# Side-chain preferences of a minibinder against arsenate reductase

The target is arsenate reductase from *Ignatzschineria*.

Target sequence: MIVYGIKNCDTMKKAFTWLDNHKIDYQFQDYRNPPLPAETLLELIDKIGLDQLVNKRSTSWRALSESEKKSVMERSEAVAILQAHPTLIKRPVVVTADQAFVGFSDALYSETFLK

Starting minibinder sequence: SELEEILDIISMKAAKQNAEEKGLMSTYKKHADEIEDFIDSLGSAVEDDPNAKTPDDVLEVFLEVLEDKEGRLSDDLVNFLRAFYEFLRRIFNQ

Co-folded model of the target and the binder:
Amino acid sequence: MIVYGIKNCDTMKKAFTWLDNHKIDYQFQDYRNPPLPAETLLELIDKIGLDQLVNKRSTSWRALSESEKKSVMERSEAVAILQAHPTLIKRPVVVTADQAFVGFSDALYSETFLK
Amino acid sequence: SELEEILDIISMKAAKQNAEEKGLMSTYKKHADEIEDFIDSLGSAVEDDPNAKTPDDVLEVFLEVLEDKEGRLSDDLVNFLRAFYEFLRRIFNQ
Repeated sequence: MIVYGIKNCDTMKKAFTWLDNHKIDYQFQDYRNPPLPAETLLELIDKIGLDQLVNKRSTSWRALSESEKKSVMERSEAVAILQAHPTLIKRPVVVTADQAFVGFSDALYSETFLK
Repeated sequence: SELEEILDIISMKAAKQNAEEKGLMSTYKKHADEIEDFIDSLGSAVEDDPNAKTPDDVLEVFLEVLEDKEGRLSDDLVNFLRAFYEFLRRIFNQ
């Protein structure tokens, strides 16, 4: 499975610690450098949805113009904005063989990986 | 809303301005990702706190979030974030 995000961020560190403690194998991929390819972003948008994928509580969101806020919530326009401002993407993003999801909590990861 | 206006002030632009005033630009550049992550965490904590309504409430949440995270942050980053707290406190009292 692949875990996307920014390695040094606190929620990422919590997720890595949890996965390591439970001996669950993963590959980490930074989604900023380089930005995720358009095909990968479209797959995440289709599996997760822009409403869940985009962090509207982020400082990157607050910095967007009103036009950009509207455009990033439209599948046809979102990719360019997410590539330019990858911190709009919630973290971690986890992609397994059969599902994709965002965020970390002990409850979420326990429900996902320990059942 | 008033809370959104308060959170709009607490930005990467404000963090950079703090760094310029305090001579901390090298720390800012080194830790830019973690500073942005901290600001995002602050915004979420404020929005989840039903009692956070004023600049003083937001500053109290700032210290709570910093206390929760500081054991996982480098000393120079913690020092930067404490300076940023004082910078924001000054701005909100104007």

All structures and effects on binding described here are computed rather than measured.

## Helix contacts around target R62 and D10

The first candidate carries L7S in binder helix 1, where leucine rests against target R62. With this swap, predicted affinity falls below that of the starting design. The variant cannot be placed reliably on the target; serine may be too small and polar to replace the leucine.

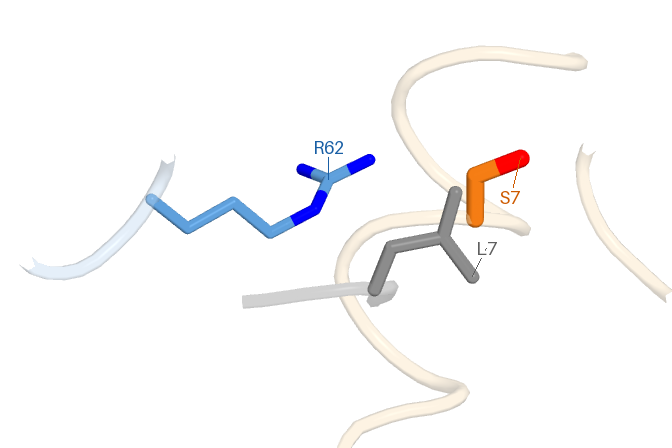
L7S beside target R62, with the old side chain gray, the new one orange and target residues blue. These views use one predicted model apiece and draw its polar contacts as dashes; some don't hold up in repeat predictions, and the text doesn't count them.

In binder helix 4, R72T replaces an arginine that forms a salt bridge with target D10 and lies near the positive target K14. The variant shows reduced predicted binding. Its placement is uncertain, but losing the bridge plausibly outweighs any relief from repulsion.

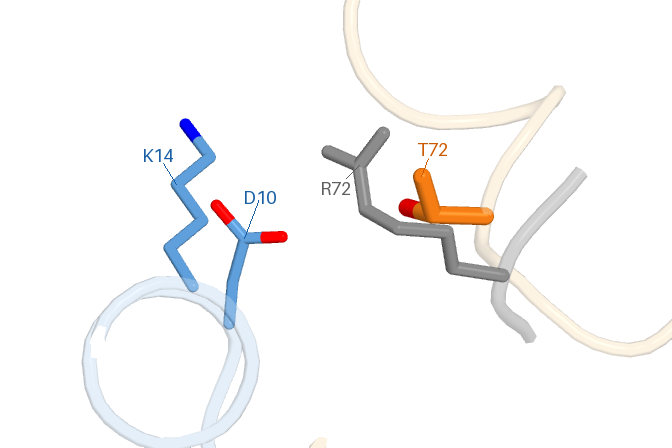
R72T with target D10 and K14.

D37M alters binder helix 3, where aspartate touches target C9, hydrogen-bonds to the backbone of target D10 and pairs with target R91. Modelled engagement of the target wanes. No dependable binding mode emerges, perhaps because methionine reproduces neither polar interaction.

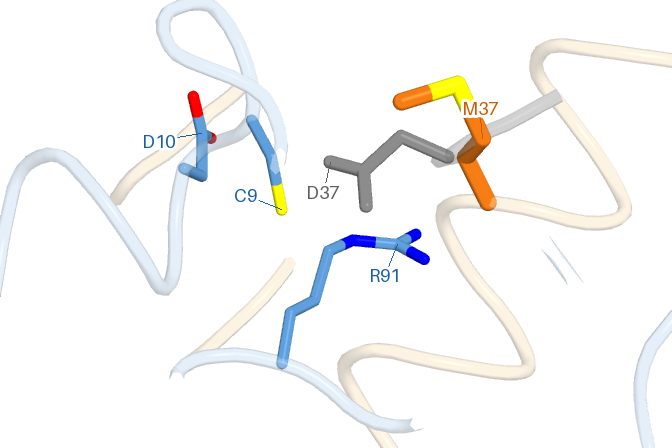
D37M with target C9, D10 and R91.

L7E, again made on the starting design, puts an acid in place of the leucine lying against target R62. This candidate is expected to bind less strongly. Its geometry is unresolved, but together with L7S it suggests that nonpolar character matters here, even beside a positive charge.

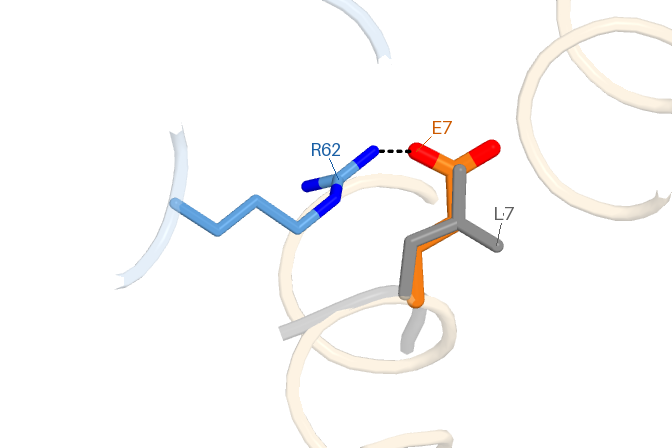
L7E with target R62.

## The target segment from R57 to R62

E47L replaces a glutamate in binder helix 3 that both lies against target R57 and forms a salt bridge with it. Predicted affinity rises, and the swap is carried forward. Leucine keeps the packing without the bridge, which suggests that this position benefits more from covering the arginine's hydrocarbon stem than from matching its charge.

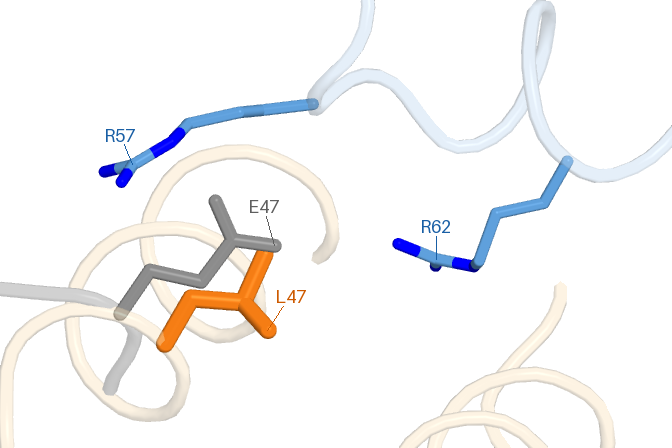
E47L with target R57 and R62.

On that background, E4D shortens an acid in binder helix 1 that has no persistent target contact. The variant shows greatly improved predicted binding and becomes the best design so far. Aspartate forms a salt bridge with target R62, probably because the shorter side chain holds the same charge in a more useful place.

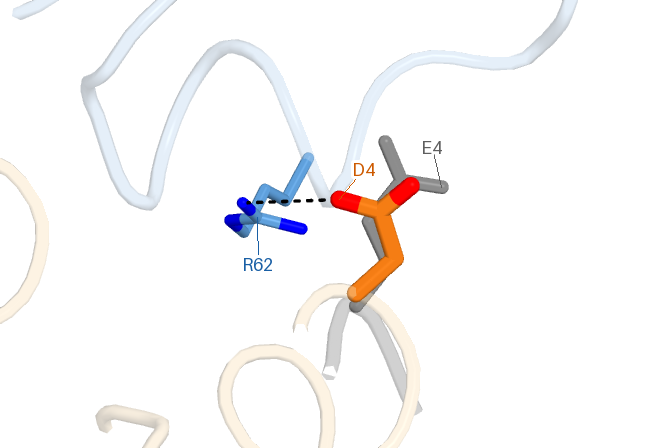
E4D with target R62.

D48E lengthens the binder helix 3 aspartate that pairs with target R57. Computed engagement weakens, so D48 stays. Glutamate retains the bridge and adds packing against that arginine, so the contacts alone do not explain the decline.

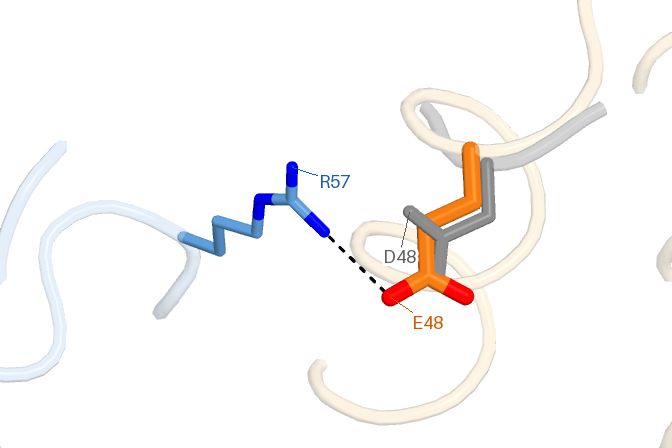
D48E with target R57.

L47Q exchanges the leucine resting on target R57 for a neutral, polar residue. In the predictions, this candidate seems to bind less strongly than the best design so far. Glutamine still touches the arginine, and binder D40 gains a salt bridge with target R91. Since both glutamine and glutamate trail leucine, polarity at position 47 is the likely drawback.

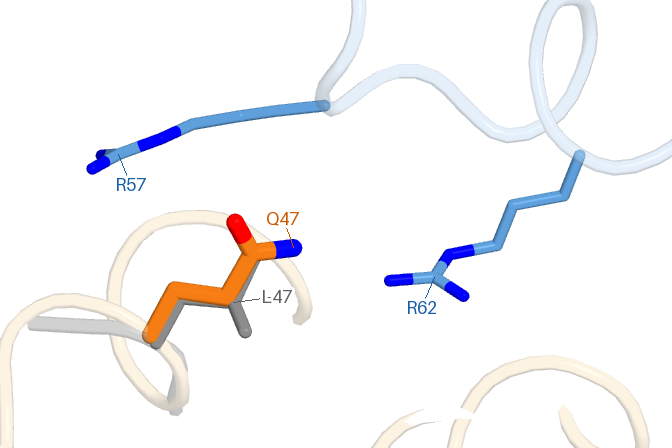
L47Q with target R57 and R62.

G43Y adds an aromatic ring to binder helix 3, where glycine makes no lasting contact with the target. Predicted affinity rises, and the swap joins E4D and E47L in the best design so far. Tyrosine spreads across target R57, S58, T59 and R62, while binder L7 loses its contact with target R62. The ring probably covers surface that glycine leaves open.

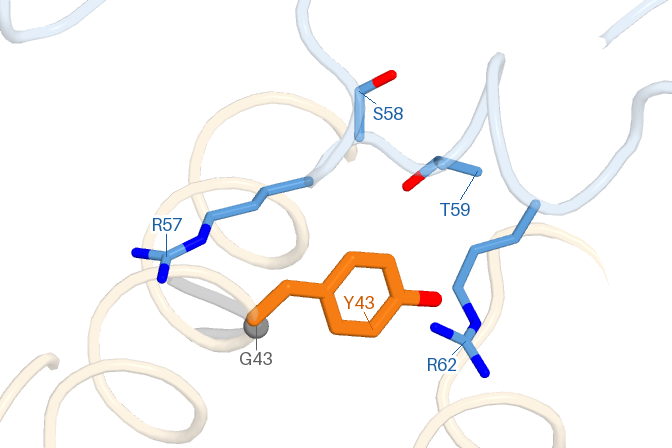
G43Y with target R57, S58, T59 and R62.

L47A trims the leucine against target R57 to a methyl group. The variant shows essentially unchanged predicted binding, and leucine is retained. Alanine still meets target R57, binder S44 now touches and hydrogen-bonds to that arginine, and binder K69 gains packing against target D10. These contacts may offset the lost bulk, or size may matter less here than nonpolar character.

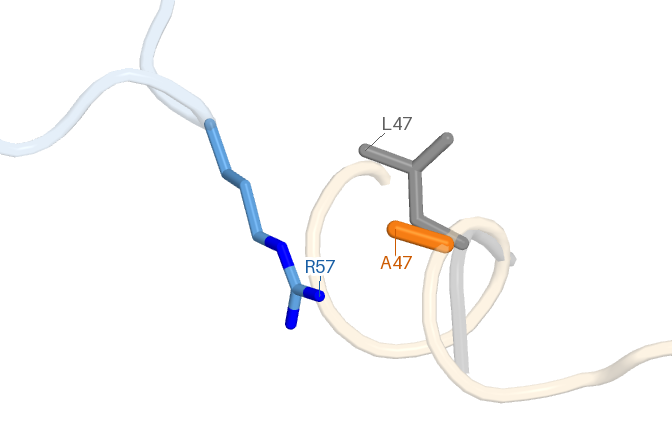
L47A with target R57.

## Along binder helix 3

E34G removes a side chain that contacts target N8 and forms a salt bridge with target K13. Modelled engagement drops sharply. Glycine has no consistent target contact, and the backbone hydrogen bond between binder R72 and target K13 also disappears. The lost interactions probably account for the drop, perhaps compounded by glycine's tendency to loosen helices.

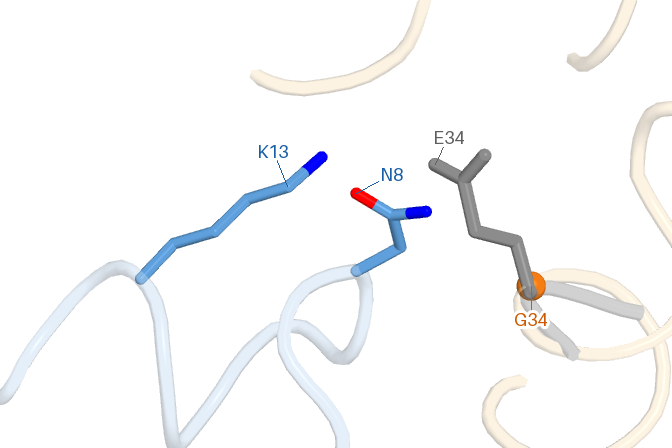
E34G with target N8 and K13.

Y43W enlarges the ring that spans target R57, S58, T59 and R62. This candidate is predicted to bind far less strongly than the best design so far. Tryptophan loses target R57 but keeps the other partners, and binder E36 gains a hydrogen bond to target T59. The larger ring apparently fits less well, so aromatic character alone seems insufficient.

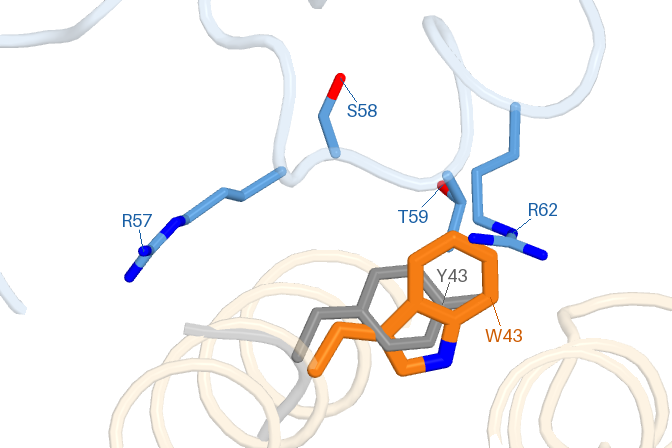
Y43W with target R57, S58, T59 and R62.

Y43D substitutes a short acid for the same tyrosine, whose contacts include both target R57 and R62. Predicted affinity falls steeply. No reliable arrangement of the complex is obtained, but the nearby positive charges seem unable to compensate for losing the ring's broad surface.

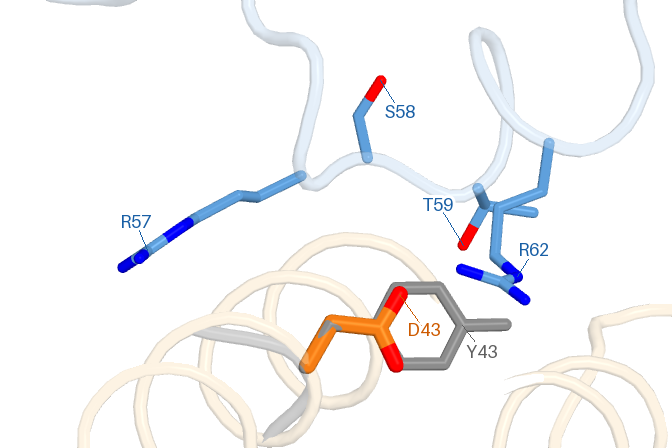
Y43D laid onto the earlier design's pose, with target R57, S58, T59 and R62.

D48R reverses the charge of the aspartate paired with target R57. The variant shows greatly reduced predicted binding. The new arginine lies against target R57, so repulsion probably replaces attraction. The backbone hydrogen bond between binder R72 and target K13 is lost as well.

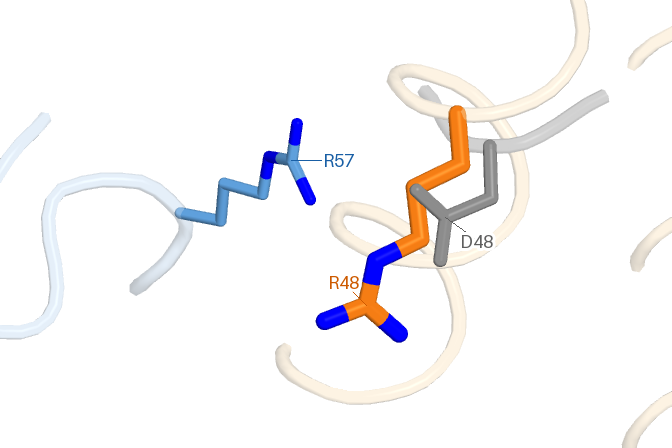
D48R with target R57.

D48Q replaces that same salt-bridging aspartate with a neutral amide. Computed engagement wanes markedly. Glutamine touches target R57 without an ionic bond, and binder R72 again loses its hydrogen bond to target K13. Removing the negative charge thus appears costly even when no repulsion is introduced.

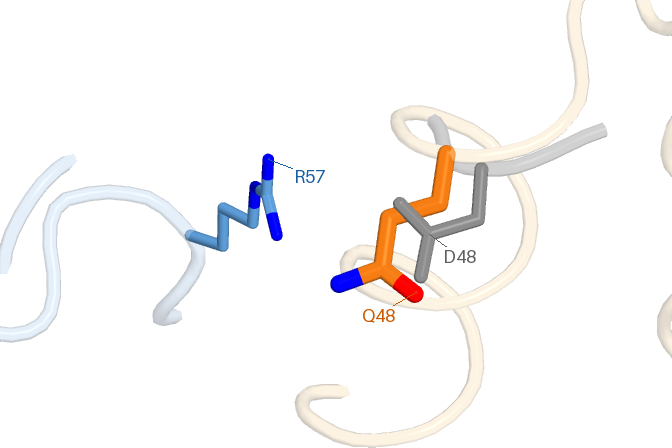
D48Q with target R57.

D33E extends an aspartate that sits against target I6 and pairs with target R32. This candidate is expected to bind less strongly than the best design so far. The salt bridge survives, but packing shifts from target I6 to R32, suggesting that the shorter acid better serves both partners.

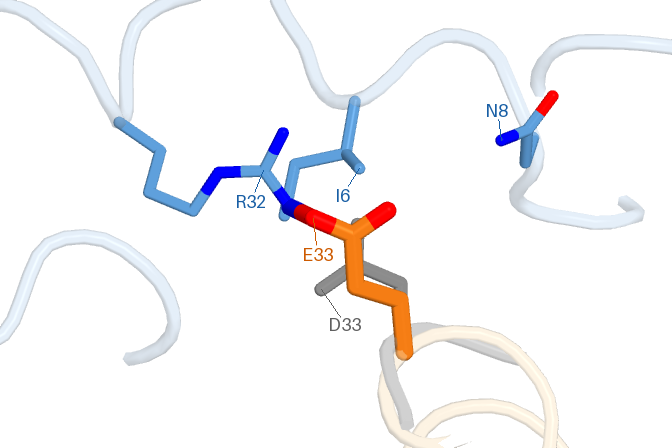
D33E with target I6, N8 and R32.

Y43E places glutamate where the binder's tyrosine covers target R57, S58, T59 and R62. With this swap, predicted affinity falls sharply. The binding mode is uncertain, but as with aspartate, charge seems a poor substitute for a well-fitting ring.

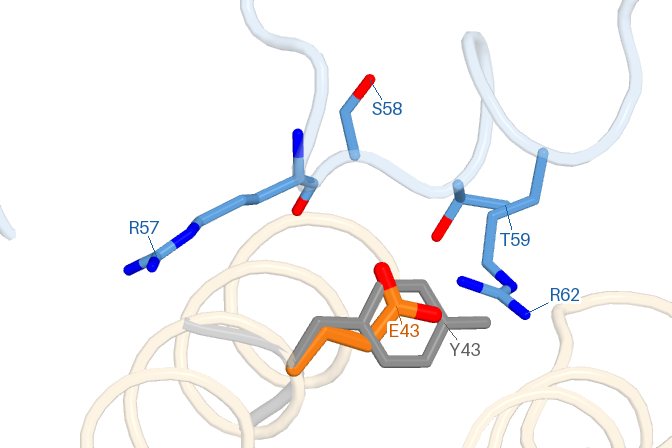
Y43E laid onto the earlier design's pose, with target R57, S58, T59 and R62.

## The interface as a whole

The best design overall combines E4D, G43Y and E47L, and its predicted binding is far better than that of the starting design.

Final sequence: SELDEILDIISMKAAKQNAEEKGLMSTYKKHADEIEDFIDSLYSAVLDDPNAKTPDDVLEVFLEVLEDKEGRLSDDLVNFLRAFYEFLRRIFNQ

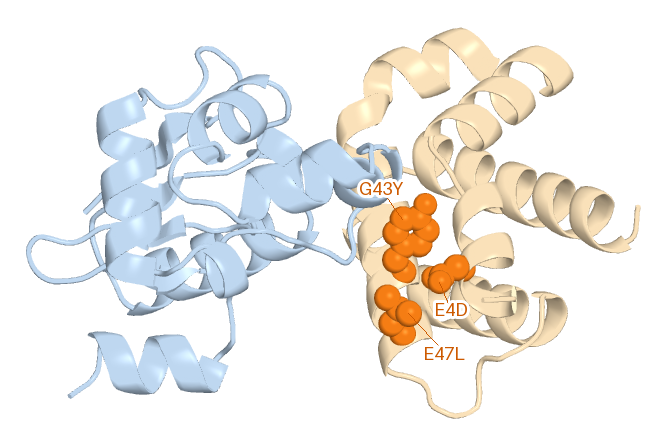
The final complex, with the target pale blue, the binder pale orange and the side chains that differ from the start as orange spheres.

The predictions favor a binder whose helix 3 presents acids to the target's basic residues: binder D33 to target R32, E34 to target K13, D37 to target R91 and D48 to target R57. Aspartate is preferred to glutamate at positions 33 and 48. Binder E36 hydrogen-bonds to target S60 and T87, and binder D40 to target T59, although no swap tests either.

On the flanks, binder D4 and D8 pair with target R62, while binder K69 and R72 pair with target D10. Among these, the swaps support the shorter acid at position 4 and arginine over threonine at 72.

Along the target segment from R57 to R62, the predictions also favor packing, with tyrosine at binder position 43 and nonpolar leucine or alanine at 47. Leucine is preferred at 7, though it is tested only before tyrosine occupies 43. The choices to avoid are serine or glutamate at 7, glycine at 34, methionine at 37, tryptophan or an acid at 43, glutamate or glutamine at 47, and loss or reversal of the charge at 48.